# Mutations in a minibinder against a DUF6457 domain-containing protein

The target was a DUF6457 domain-containing protein from Propionibacteriaceae.

Target sequence: MTEDRSGWRPFIERACQAVGIEPDLIDEDIALELAARVAREGERPMAPVATFILGLAVGSGKGDVDDLKAKIESVA

Starting binder sequence: SMTKKELLKEFEETAEVLIKMAMEFNPKMSEKEIREVADSLKEVFIEFLKEHDEGGEEAMYLLFTLFGKLIRAKA

Structure prediction before any mutation:
Amino acid sequence: MTEDRSGWRPFIERACQAVGIEPDLIDEDIALELAARVAREGERPMAPVATFILGLAVGSGKGDVDDLKAKIESVA
Amino acid sequence: SMTKKELLKEFEETAEVLIKMAMEFNPKMSEKEIREVADSLKEVFIEFLKEHDEGGEEAMYLLFTLFGKLIRAKA
Repeated sequence: MTEDRSGWRPFIERACQAVGIEPDLIDEDIALELAARVAREGERPMAPVATFILGLAVGSGKGDVDDLKAKIESVA
Repeated sequence: SMTKKELLKEFEETAEVLIKMAMEFNPKMSEKEIREVADSLKEVFIEFLKEHDEGGEEAMYLLFTLFGKLIRAKA
């Protein structure tokens, strides 16, 4: 049942359920794009750290996720 | 590309860094509570690696985004 491998939503929902938080709107495309850019233009080991920081910022419920991504990219 | 064993090692090493960052960011959560979250995410990652031969890096990145979100939400 993996005909559309580009769909990360079911995985995200399972992960949220496993840790006991409500499924939530994380923009997986933005998170993965940030990680790829940090890996290419910064230091590759910093890519997962950058996605963690994006999660912190999104978890506040404030700000535009595109703007937050751009800010993280600028300091990486 | 990384093997599943290498991906799991990277997950574990990165998680140790992120646990320390989480403790500094959210002093309301104990180290034990934060490690329990990281361990639950690690189990999700292990299951993903069992079911899929590709996408391990992406899965790891998404799990750490969720980690950050959870730490912030409980702050």

Nothing here was measured experimentally: all structures and effects on binding were computational predictions.

Trial 1. L70V was predicted to be harmless, but no improvement on the starting design, which remained the parent. Leucine, in the binder's third helix, lay against target V19 and I21, and valine reached both as well. Binder L66 also gained contact with this hydrophobic patch, perhaps compensating for the shorter side chain.

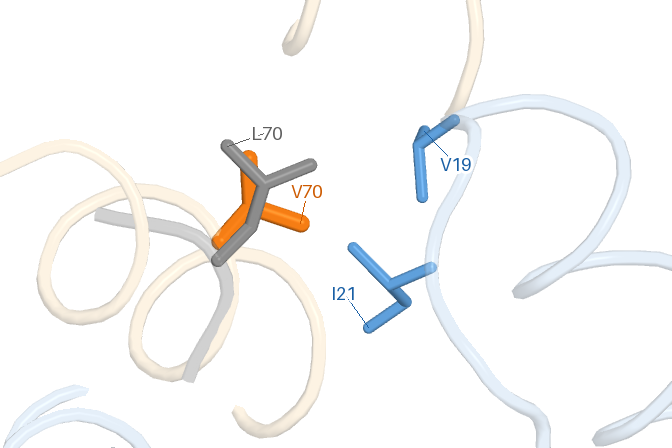
L70V beside target V19 and I21, with the old side chain gray, the new one orange and target residues blue. Here and below, any dashes link polar atoms that lie close in one sampled model; the discussion ignores those that don't recur across predictions.

Trial 2. E58V was predicted to be very harmful and was dropped. Near the start of helix 3, glutamate rested against target W8 and L32; valine kept W8 but exchanged L32 for A35 and V38. Binder Y61 lost target L32 and A47 while adding contacts with M46 and T51, and target R44 switched its salt bridge from binder E57 to E10. The branched, nonpolar residue may have unsettled this end of the interface.

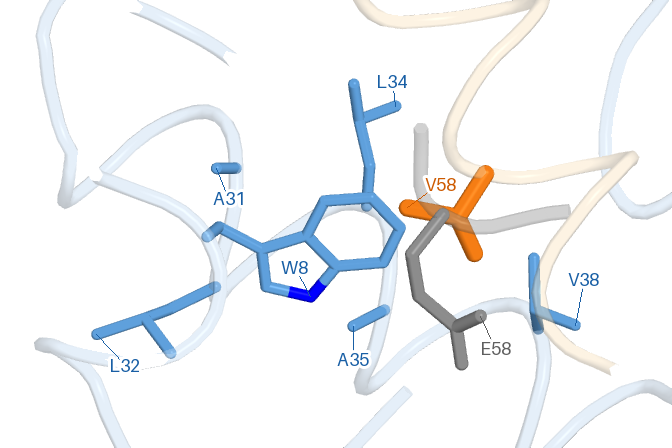
E58V with target W8, L32, A35 and V38.

Trial 3. The prediction for T65E was neutral, so the parent stayed. Midway along helix 3, threonine touched target T51 and hydrogen-bonded to its backbone. Glutamate gave up that bond but contacted target I26 and A31 as well as T51, and binder L66 reached target V19 and I21. The added packing may have offset the loss.

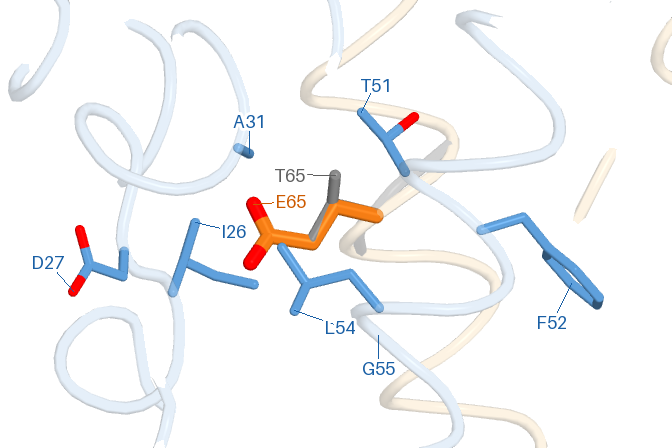
T65E among target I26, A31 and T51.

Trial 4. T65A also came out as harmless in the model and was not retained. Alanine still touched target T51, and binder L66 picked up target I12. Since alanine has no hydroxyl group, the result suggested that threonine's hydrogen bond was dispensable.

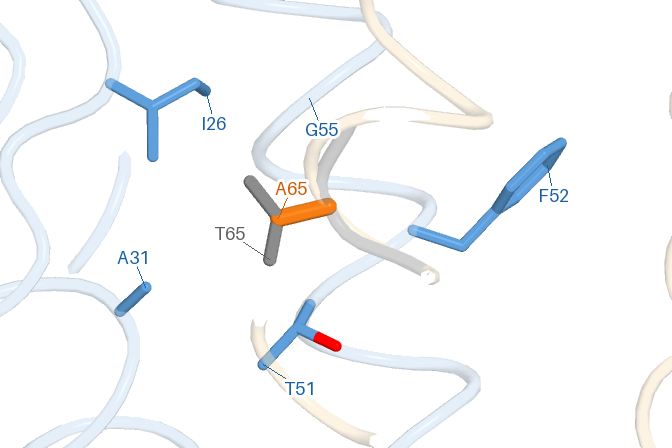
T65A near target I26, A31 and T51.

Trial 5. A22E made no appreciable predicted difference, leaving the parent in place. In helix 1, alanine only grazed target F52, whereas glutamate lay against it. Helix 3 gained contacts with target F52 and V58, but binder M21 lost its hold on target V49, F52 and I53. These changes may have cancelled out.

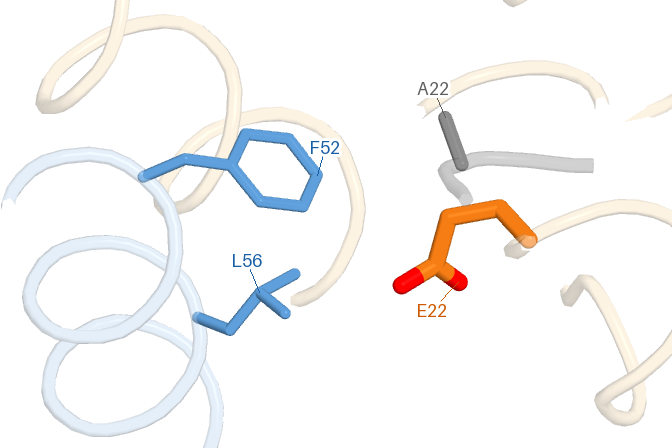
A22E beside target F52 and L56.

Trial 6. L70R was computed to be severely harmful and was discarded. Leucine had covered target V19 and I21, but the mutant could not be placed reliably, so its contacts were unknown. Given that valine was tolerated, a plausible explanation was that this nonpolar patch accommodated a long, charged side chain poorly.

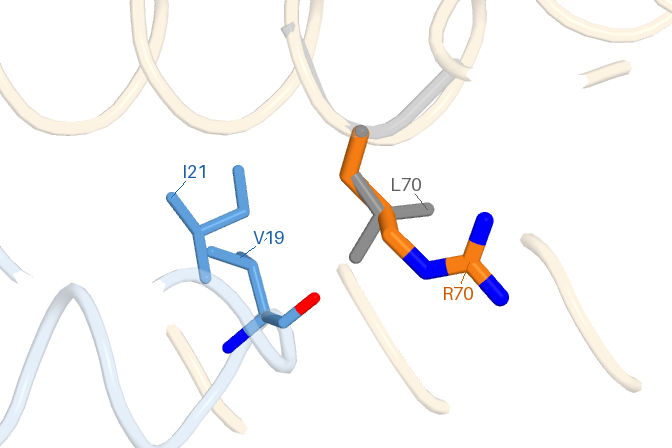
L70R with target V19 and I21.

Trial 7. R72A was predicted to be helpful, and this design became the parent. Near the end of helix 3, alanine touched target L56, G59 and S60, just as arginine had. Binder K69 traded target I26 for V58, and binder L62 lost target F11. A methyl group apparently sufficed here, perhaps letting the helix settle without having to accommodate a flexible, charged chain.

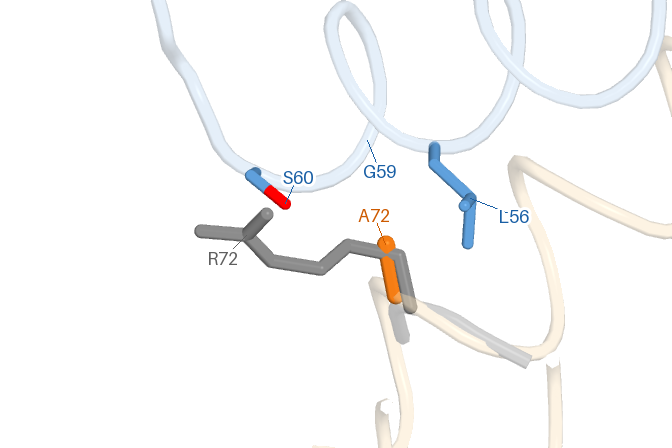
R72A facing target L56, G59 and S60.

Trial 8. A73Y was modelled as neutral against the new parent and was left out. Alanine and tyrosine alike only brushed target G59. The aromatic ring found no further partner, suggesting that this position near the binder's C-terminus contributed little to the interface.

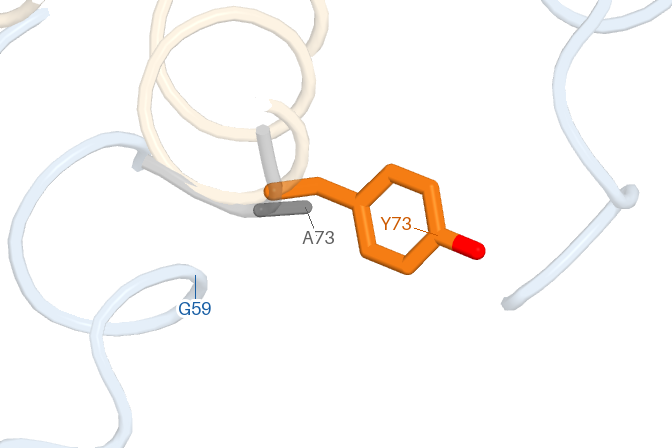
A73Y near target G59.

Trial 9. For G68V, the prediction was strongly harmful, and glycine stayed. This helix 3 residue made glancing contact with target F52, G55 and L56; the valine design gave no trustworthy bound structure. Glycine probably allowed a close approach that left no room for a branched side chain. Sparse contact therefore did not necessarily mean free space.

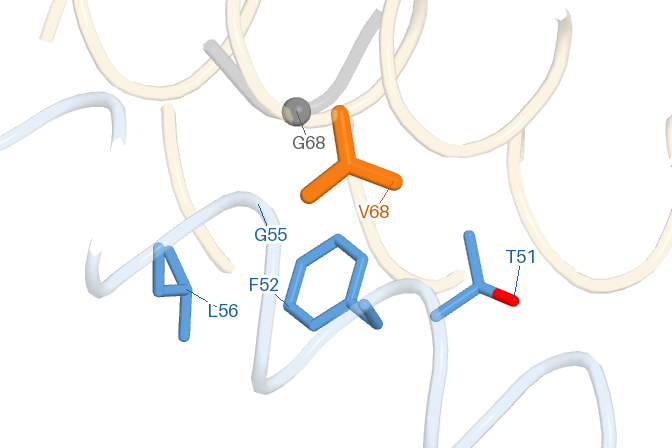
G68V opposite target F52, G55 and L56.

Trial 10. E58D was predicted to be harmless, and the parent was unchanged. Aspartate preserved glutamate's contacts with target W8 and L32 despite being a carbon shorter. Taken with E58V, this suggested that acidic or polar character mattered more than length, although neither acid formed a salt bridge with the target.

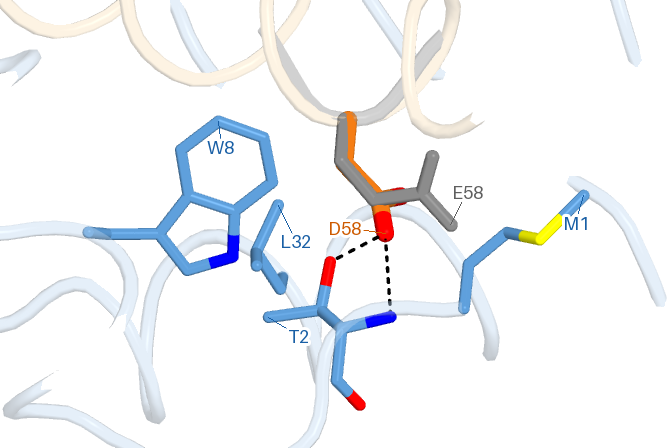
E58D beside target W8 and L32.

Trial 11. T65I had a large, harmful predicted effect and was rejected. In this parent, threonine touched target I26, A31 and T51 and hydrogen-bonded to the T51 backbone; isoleucine kept only the packing against A31 and T51. Binder Y61 lost target L32, and binder K69 lost its salt bridge to target D24. Because alanine and glutamate had been tolerated, the missing hydroxyl was an unlikely cause. Isoleucine, larger than threonine and less flexible than glutamate, may have put too much bulk near the backbone.

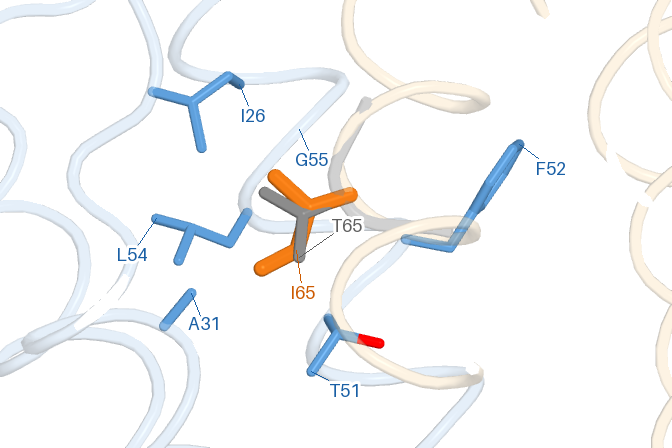
T65I among target I26, A31, T51 and L54.

Trial 12. K69R was helpful in the prediction and was carried forward with R72A. In helix 3, lysine had formed a salt bridge with target D24 and a backbone-to-backbone hydrogen bond with target G55. Arginine lost both, kept a hydrogen bond to the target L25 backbone, and extended its packing beyond target G55 and V58 to L25, I26 and G59. Binder L62 and L66 also gained hydrophobic contacts. Broader packing seemed to outweigh the lost polar interactions.

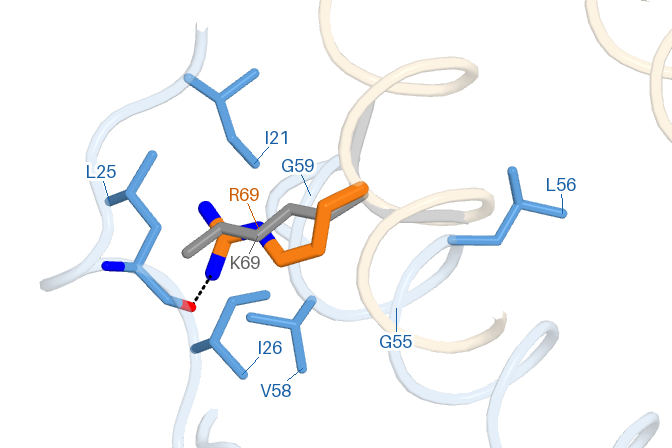
K69R with target L25, I26, G55, V58 and G59.

Trial 13. R69H was predicted to be helpful in turn, and histidine replaced arginine in the parent. It gave up the hydrogen bond to target L25 and the contact with G59, but stayed against target L25, I26, G55 and V58 and added I21. Binder L66 meanwhile lost target V19 and I21. Across lysine, arginine and histidine, fit appeared to matter more than positive charge, with a compact, often uncharged ring suiting this largely nonpolar pocket.

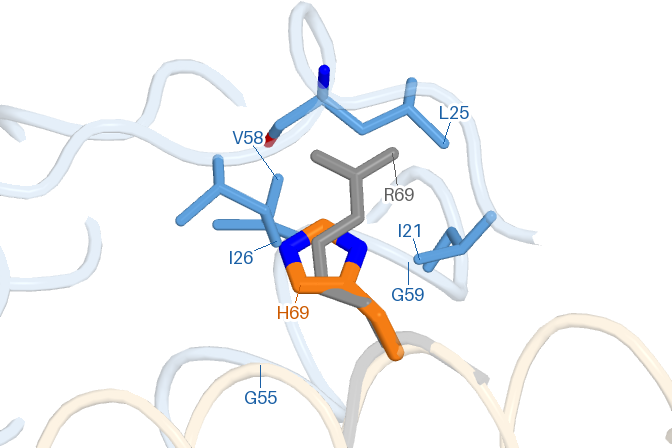
R69H with target I21, L25, I26, G55 and V58.

Trial 14. E57Q was computed to be neutral and was not adopted. Early in helix 3, glutamate formed a salt bridge with target R44, whereas glutamine had no consistent partner. The bridge apparently added little, as often happens when water competes for charged groups.

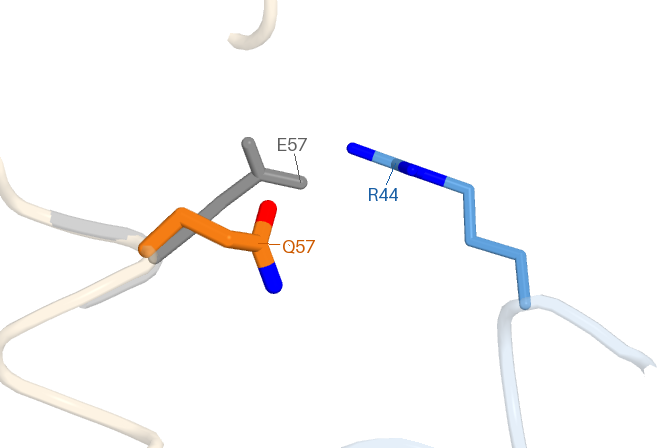
E57Q near target R44.

Trial 15. L62K was predicted to be highly harmful, so leucine was kept. From helix 3, it nestled among target W8, F11, I12, E28 and L32. Lysine retained all but F11, yet formed no salt bridge with E28. Burying its charge probably cost more than was recovered elsewhere, even with a new salt bridge between binder E47 and target R14.

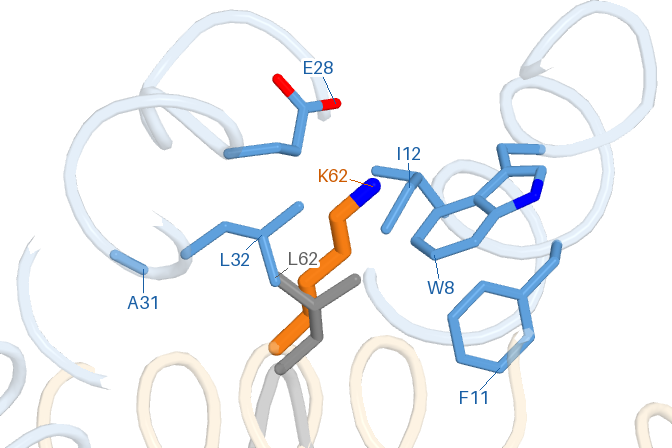
L62K among target W8, F11, I12, E28 and L32.

Trial 16. M21I appeared harmless in the model but did not displace the parent. Methionine in helix 1 spanned target V49, F52 and I53, while isoleucine reached only F52. As with A22E, losing methionine's contacts carried no evident predicted penalty.

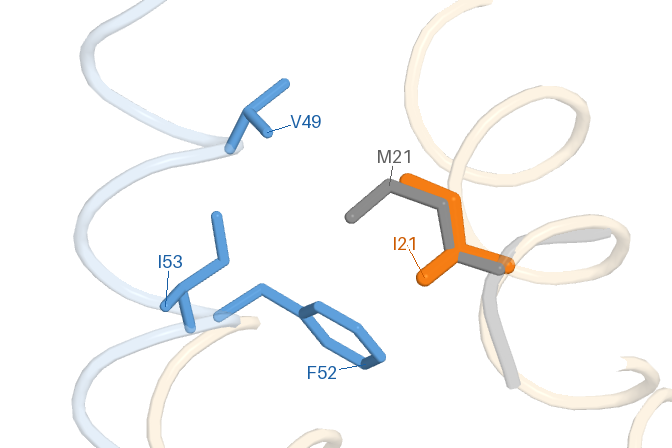
M21I beside target V49, F52 and I53.

The best design overall carried R69H+R72A, in which the first mutation followed K69R, making it K69H+R72A relative to the start. Its interface was modelled with confidence, and it was predicted to be far better than the starting design.

Final binder sequence: SMTKKELLKEFEETAEVLIKMAMEFNPKMSEKEIREVADSLKEVFIEFLKEHDEGGEEAMYLLFTLFGHLIAAKA

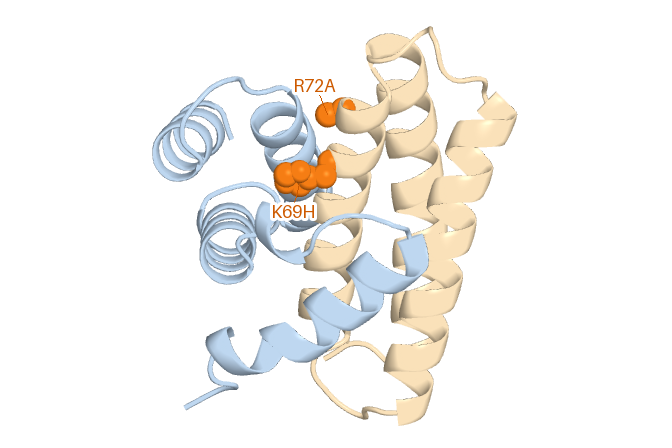
The final complex, with the target pale blue, the binder pale orange and the side chains changed by K69H+R72A as orange spheres.

The predictions favored a binder that laid helix 3 closely along a mostly hydrophobic target surface. Leucine suited binder position 62, against target W8, F11 and I12, and leucine or valine suited position 70, against target V19 and I21. Histidine was the preferred residue tried at 69, as were alanine at 72 and glycine at 68. Position 58 accepted either acid, and 65 accepted threonine, alanine or glutamate. Binder Y61 and L66, along with nonpolar residues in helices 1 and 2, also lined the interface, though most were never varied. The predictions disfavored positive charge at 62 or 70, valine at 58 or 68, and isoleucine at 65, while placing little value on the salt bridges to target D24 and R44.